Q: The target is virulence-associated protein A from Bartonella, possibly just one domain of it: MMYNPPHPGGILKEELLDERGLTITEAANRLGVARLTLSRVLNCHAAISINLALRLEIAGLNDAEFWLKLQQKHDLWQARHNNPMPDISSLEQVSHP

The starting design is a 94-residue minibinder: SRATRLRRAQLKHRSYTILYNILRRASRSKGLRSPDVDRALGDVRAALRAIRRLIRAGDLDGLARLFALLPGKFDRLQDALREAEEREERRRAA

Backbone model:
């Protein structure tokens, strides 16, 4: 099985729901976001947005950079392994006129 | 406030501990082992244990210093895991 950088939603779910015993509704109300928006993030079906990462930082749940860096590592790995790319010509060479 | 800063340190420590446990489990269950992975896991573990002691002592300056170093330690751990996986993929392809 291949290493897959973790989706940060799983960490957030554990910290909000398991450790603090909040419901998704209570957590969403405290963060000022829609319940569905938060639910999709905690189930790893949507990315932590910049806006949500800033709300987490203001709420005292680590720095925005912690969440965004993890999201970037996860998304980049997923794209590299799951998204076909077209042929892209190298930009390392220049044309001779 | 001091009390707020200590509560935030506790939450921050918890987030990093959860991440550490996820990465340690991935290393063990997927066989992603190397001296670099072992060293990086040890460095993160030692830093997390030191942070817990500093929280108990209320040492906000010590916490600021260790939390500043922690992202780099995790970057090295994740890089080591990626390199170990790339090496394992080459072995399976041969």
């Amino acid at each position: 099985m291949m290493y897959n950088p973790p989706h940060p939603g799983g960490i957030l779910k554990e910290e909000l729901l398991d450790e603090r015993g909040l419901t998704i509704t209570e957590a969403a109300n405290r963060l000022g976001v829609a319940r569905l928006t938060l639910s999709r993030v905690l189930n790893c079906h949507a990315a932590i947005s910049i806006n949500l990462a800033l709300r987490l930082e203001i709420a005292g749940l680590n720095d925005a950079e912690f969440w965004l860096k993890l999201q970037q590592k996860h998304d980049l790995w997923q794209a590299r392994h799951n998204n076909p790319m077209p042929d892209i010509s190298s930009l390392e060479q220049v044309s001779h006129p | 406030s001091r009390a707020t800063r200590l509560r935030r340190a506790q939450l921050k420590h918890r987030s990093y501990t959860i991440l550490y446990n996820i990465l340690r489990r991935a290393s063990r269950s997927k066989g992603l082992r190397s001296p670099d992975v072992d060293r990086a896991l040890g460095d993160v573990r030692a830093a997390l244990r030191a942070i817990r002691r500093l929280i108990r002592a209320g040492d906000l300056d010590g916490l600021a210093r260790l939390f500043a170093l922690l992202p780099g330690k995790f970057d090295r751990l994740q890089d080591a895991l990626r390199e170990a996986e790339e090496r394992e993929e080459r072995r399976r392809a041969a």

Where do they meet?

A: The site spans the target's N-terminal loop (M1 to P6), a helical stretch from I11 to R20, and the helices and loop from E57 to K73. The binder covers it mainly with helices 1 and 3. All structures and outcomes here are computed predictions, not experimental measurements.

Q: The first trial is S15I, in helix 1. What does the serine touch, and how does the mutation fare?

A: It hydrogen-bonds to target E15 and rests against F66. The mutation is predicted to be very harmful. No reliable binding pose emerges, so contacts cannot explain why.

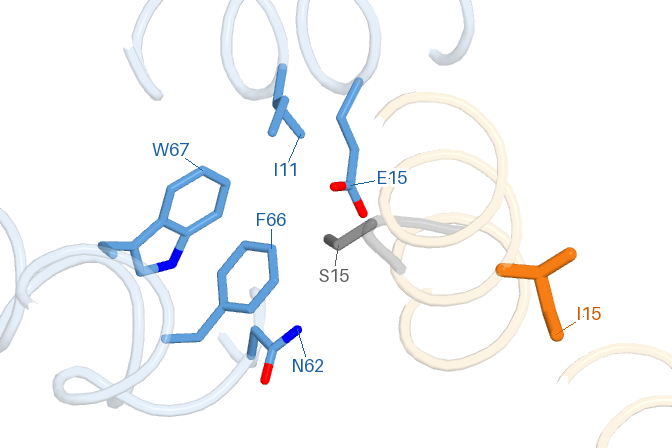
S15I overlaid on the earlier pose near target E15, N62 and F66, with the old side chain gray, the new one orange and target residues blue. Here and below, any dashes link polar atoms that lie close in one sampled model; the text counts only contacts that most of the models share.

Q: What about K12N+R14Y+Q78Y?

A: In helix 1, K12 and R14 form salt bridges with target D63 and E19; in helix 3, Q78 hydrogen-bonds to target Y3. The variant ranks far lower. All three replacements find contacts, with Y78 against target P5, L70 and K73, but these apparently cannot make up for the lost polar bonds.

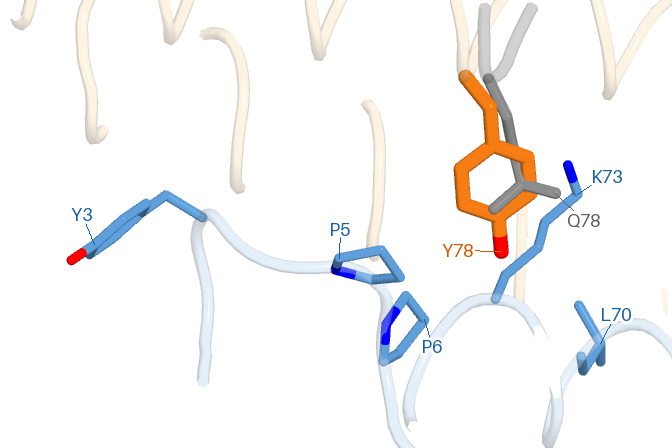
Q78Y among target Y3, P5, P6, L70 and K73.

Q: And L23K?

A: This helix 1 leucine lies against target Y3 and P6. Predicted binding is greatly reduced. The variant has no dependable placement; a charged side chain probably suits that ring-lined patch poorly.

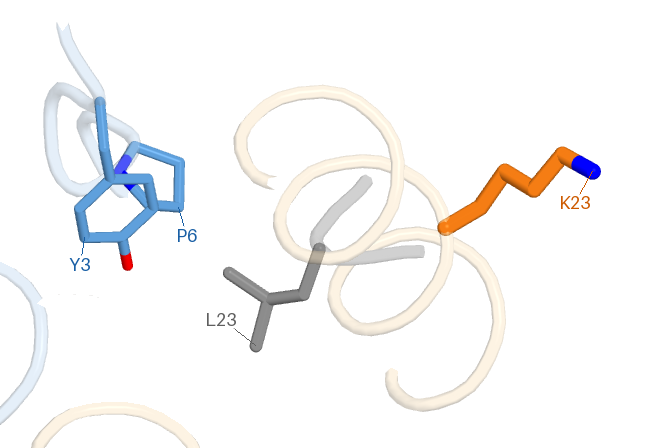
L23K overlaid on the earlier pose beside target Y3 and P6.

Q: How does L19M+I22V+E85D do?

A: In helix 1, L19 touches target I11 and L70, and I22 touches target P6 and I11. E85, in helix 3, meets target M2 and bonds to the Y3 backbone. The set is predicted to weaken binding sharply. M19 and D85 keep those contacts, but the shorter V22 no longer reaches target I11. Looser packing may contribute, though no mutation is isolated.

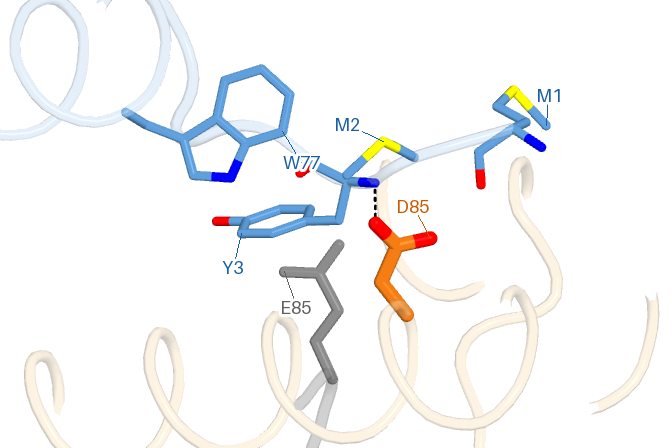
E85D near target M1, M2, Y3 and W77.

Q: What happens with R8I?

A: R8, early in helix 1, hydrogen-bonds to the backbone of target I58 and leans on G60. The variant ranks far lower. Isoleucine makes no lasting contact, presumably because it lacks arginine's reach and hydrogen-bond donors.

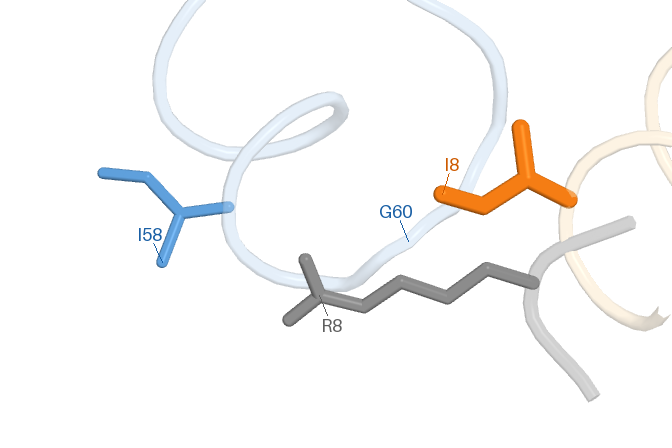
R8I beside target I58 and G60.

Q: And E85G?

A: The glutamate sits against target M2 and Y3, bonding to the latter's backbone. Predicted binding is improved, and this becomes the current lead. Glycine only grazes the target's N-terminus, while binder Q78 now packs against target Y3. Removing the side chain may let that loop settle more comfortably.

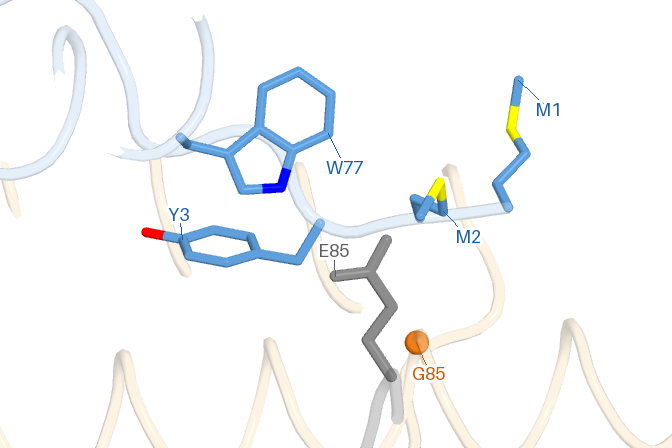
E85G near target M1, M2, Y3 and W77.

Q: With E85G carried forward, what does R14V+E89Q+R92E do?

A: R14 pairs with target E19, though close to the like-charged R20. Late in helix 3, E89 touches target M2 and R92 brushes target M1. The combination is predicted to be very harmful and yields no trustworthy pose. Losing the salt bridge could matter, but the three effects cannot be separated.

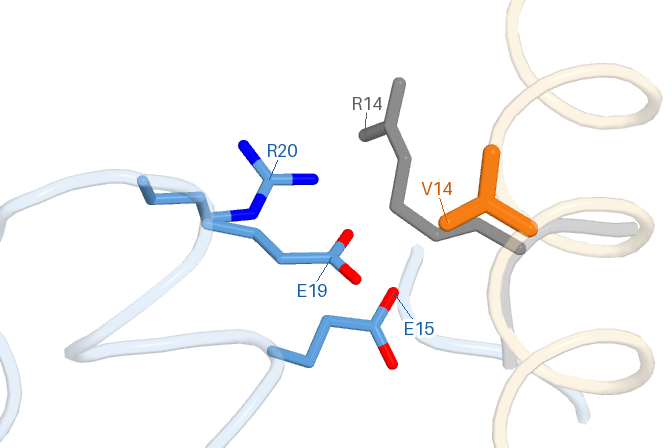
R14V overlaid on the earlier pose near target E15, E19 and R20.

Q: What about A46S?

A: A46, in helix 2, has no stable target contact. The mutation is predicted to be harmless but is not kept. Serine also stays clear of the target, which probably explains the indifference.

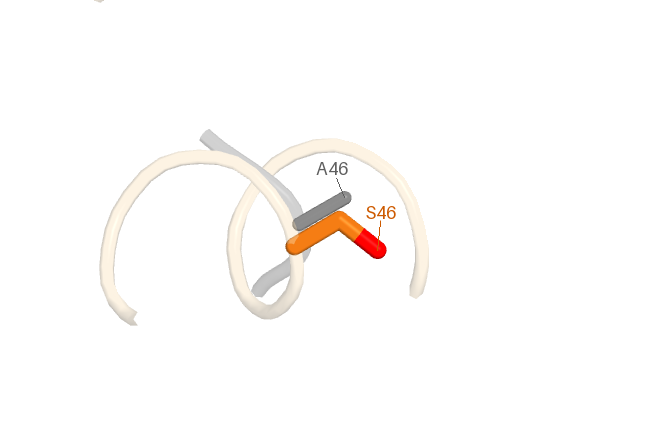
A46S, with no target residue close enough to draw.

Q: And Y16N?

A: This helix 1 tyrosine rests on target F66. The variant ranks far below the current lead. Asparagine holds no steady contact, and binder Q78 loses its hold on target Y3. A small polar group likely cannot cover the phenylalanine as a ring does.

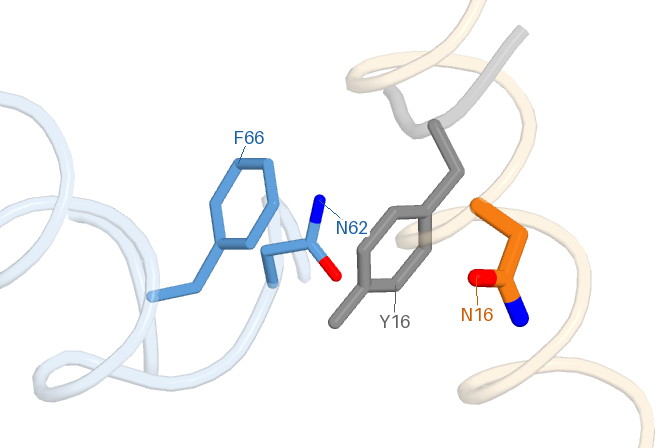
Y16N beside target N62 and F66.

Q: How does L32M fare?

A: L32, in the loop after helix 1, touches target Y3. Predicted binding is severely reduced, with no convincing pose. Leucine's branched shape may matter, since methionine is also hydrophobic, but there are no contacts to confirm that.

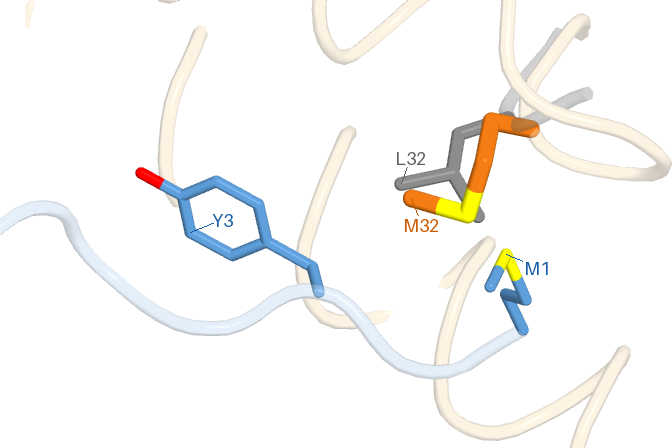
L32M overlaid on the earlier pose near target M1 and Y3.

Q: What about Y16S+P71Y+L81F?

A: Y16 covers target F66; in helix 3, P71 skims target K69 and L81 meets target Y3. The set ranks far lower. Y71 reaches target F66 and hydrogen-bonds to N62 and D63, and F81 stays on target Y3, but S16 hardly touches anything. As with Y16N, losing the ring at 16 is a plausible cause, though not isolated here.

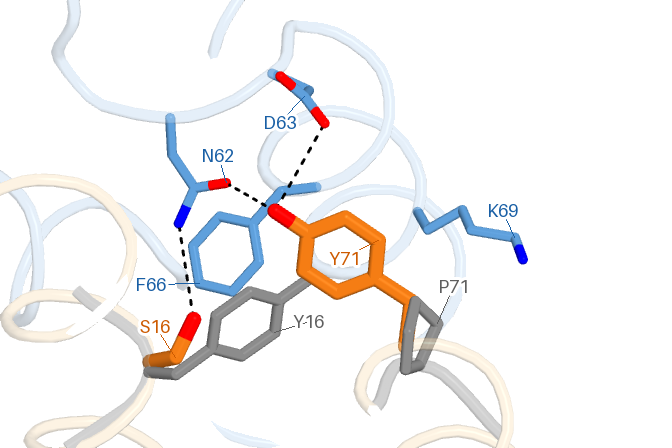
P71Y and Y16S near target N62, D63, F66 and K69.

Q: And E88Y?

A: E88, late in helix 3, only brushes target M1. Predicted binding is essentially unchanged, so the current lead stays. Tyrosine packs against that methionine, as do binder S29 and L32, while binder K30 lets go of it. The exchange seems to bring little net gain.

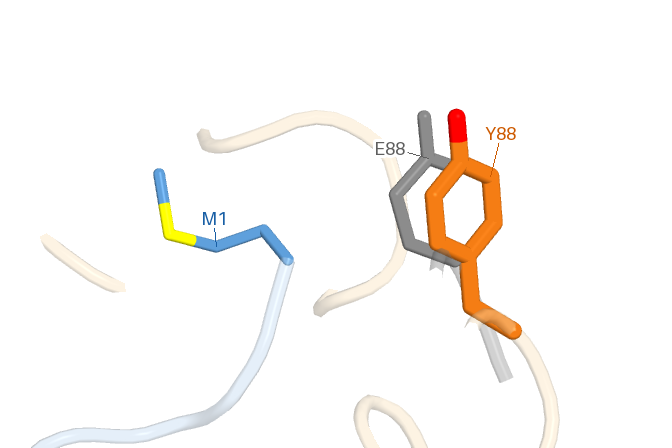
E88Y beside target M1.

Q: What does L81V do?

A: L81 lies against target Y3. The mutation is predicted to be harmful, though less drastically than the earlier losses. Valine still touches the ring, but binder Q78 no longer packs there, suggesting that a shorter side chain supports this cluster less well.

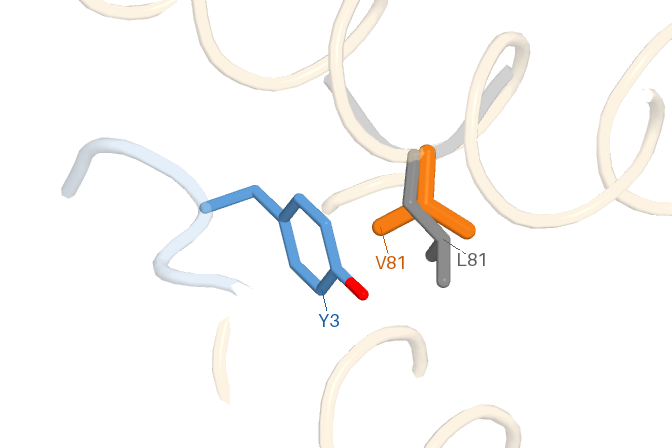
L81V beside target Y3.

Q: And its neighbour, with R82M?

A: R82 makes only glancing contact with target Y3. The variant ranks about level and is not kept. Methionine reaches target Y3, P5 and W77, so added contacts alone do not account for the ranking.

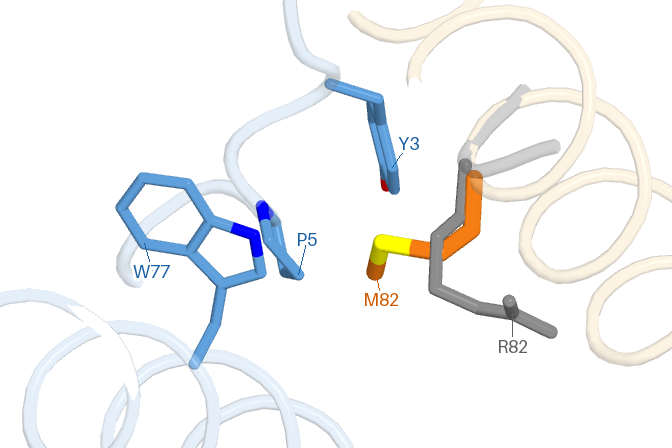
R82M near target Y3, P5 and W77.

Q: How about L11A+L63A+E88W?

A: In the current lead, L11 of helix 1 grazes target E15, R20 and G60. L63, in helix 3, has no steady partner, and E88 brushes target M1. The set is predicted to be helpful, and all three join E85G in the current lead. A11 remains marginal, W88 packs against target M1, and binder S15 gains a backbone hydrogen bond to target E15. Better cover of the methionine or less bulk at 11 might help, but no single mutation can take the credit.

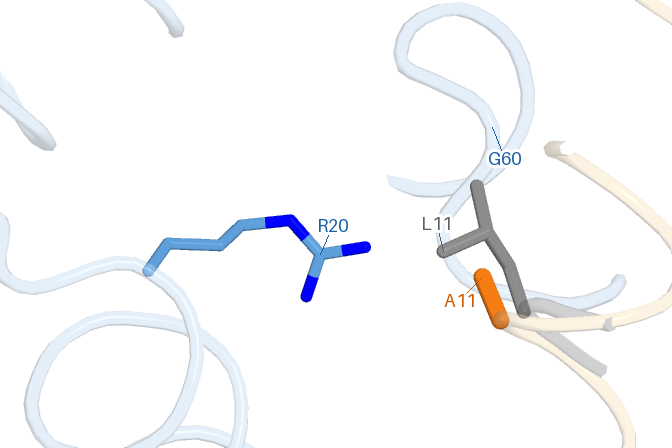
L11A near target R20 and G60.

Q: What does S15I do on this background?

A: Here the serine hydrogen-bonds to target E15 and touches N62 and F66. The mutation is predicted to strengthen binding and is carried into the current lead. Isoleucine nestles among target E15, L61, F66 and W67, and binder R8 gains a bond to the backbone of target E57. The same mutation ranks far lower on the starting design, so context matters. Perhaps the smaller A11, one turn away, leaves room for this hydrophobic packing, but any of the intervening mutations could be responsible.

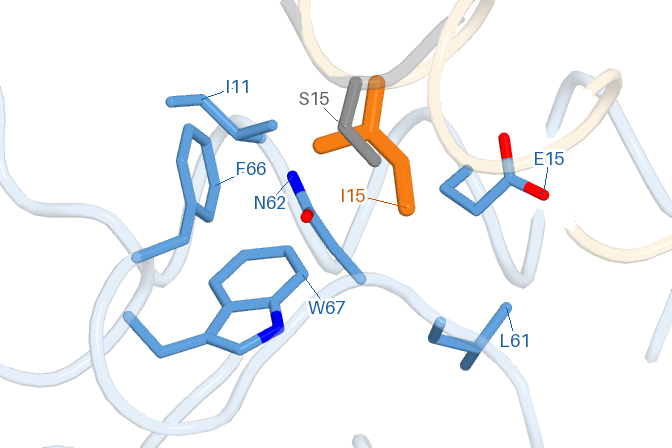
S15I among target I11, E15, L61, N62, F66 and W67.

Q: And L81M?

A: L81 still rests on target Y3. Predicted binding is about unchanged, and leucine stays. Methionine preserves that contact, although a few others slip elsewhere. Unlike valine, it is probably long enough to stand in for leucine.

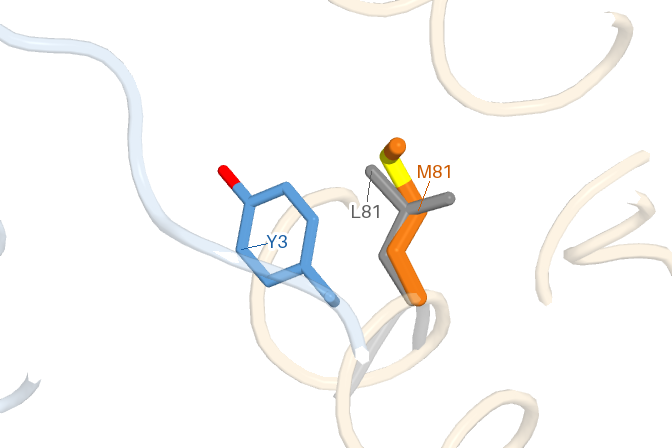
L81M beside target Y3.

Q: What about D75G?

A: D75, in helix 3, forms salt bridges with target K69 and K73. The mutation is predicted to be harmless but is not adopted. Glycine loses both bridges, which may be worth little because water competes for surface charges.

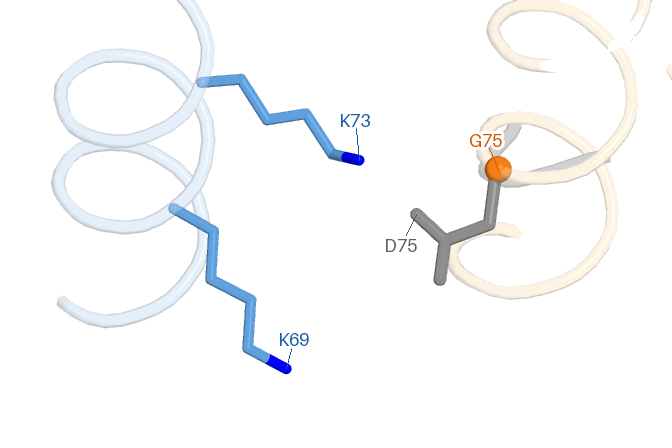
D75G near target K69 and K73.

Q: And I18W+I22V+D75Y?

A: I18, in helix 1, fits against target I11, E14 and E15; I22 touches target P6 and I11; D75 pairs with the two target lysines. The variant ranks far lower and has no reliable pose. Tryptophan may crowd the site, and I22V also appears in another poorly ranked set, but the cause remains unresolved.

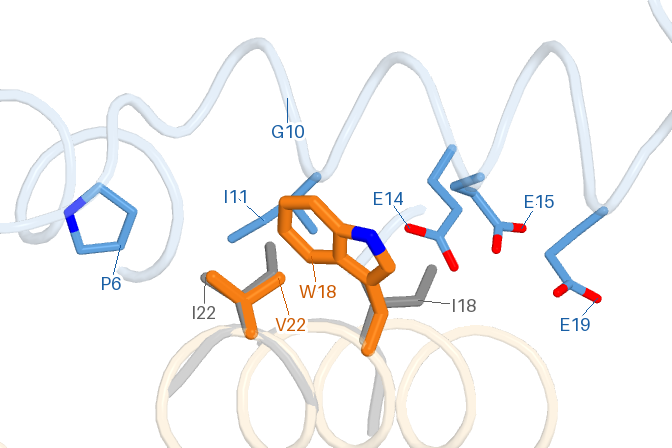
I18W and I22V overlaid on the earlier pose near target P6, I11, E14 and E15.

Q: Which design ranks highest overall?

A: The one carrying L11A+S15I+L63A+E85G+E88W, which ranks far above the start and has a confidently predicted interface. Its sequence is: SRATRLRRAQAKHRIYTILYNILRRASRSKGLRSPDVDRALGDVRAALRAIRRLIRAGDLDGAARLFALLPGKFDRLQDALREAGERWERRRAA

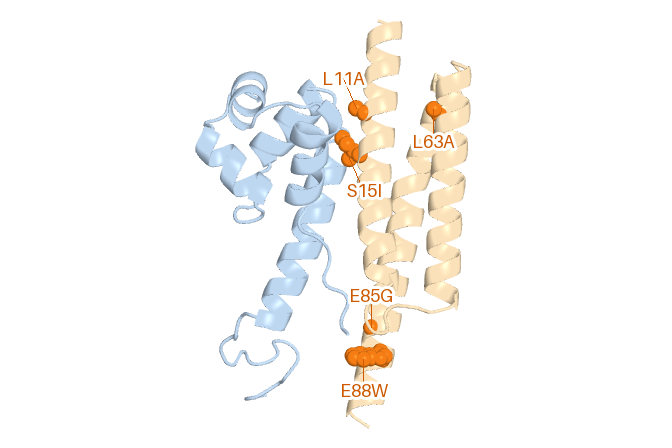
The whole final complex, with the target pale blue, the binder pale orange and side chains that differ from the start as orange spheres.

Q: So what does this target want from a binder?

A: The predictions favor a hydrophobic face on helix 1, with an aromatic ring at 16 against target F66 and leucine at 23 against target Y3 and P6. Aliphatic residues at 18, 19 and 22 surround target I11, although these positions change only in combinations. Isoleucine at 15 helps beside target L61, F66 and W67, but only in the later background. At the edge, the predictions favor a long hydrogen-bond donor, arginine, at 8. Positive charges at 12 and 14 also seem worth keeping opposite the target's acidic residues, again judging from combined mutations.

Around target Y3, they favor leucine at binder position 32, leucine or methionine at 81 and glycine over glutamate at 85. An aromatic residue at 88 covers target M1, with no demonstrated gain on its own. Positions 46, 75 and 82 tolerate the single mutations tried.

The changes to avoid are a positive charge at 23, small polar residues at 16, shorter side chains at 8 or 81, and even the conservative swap to methionine at 32.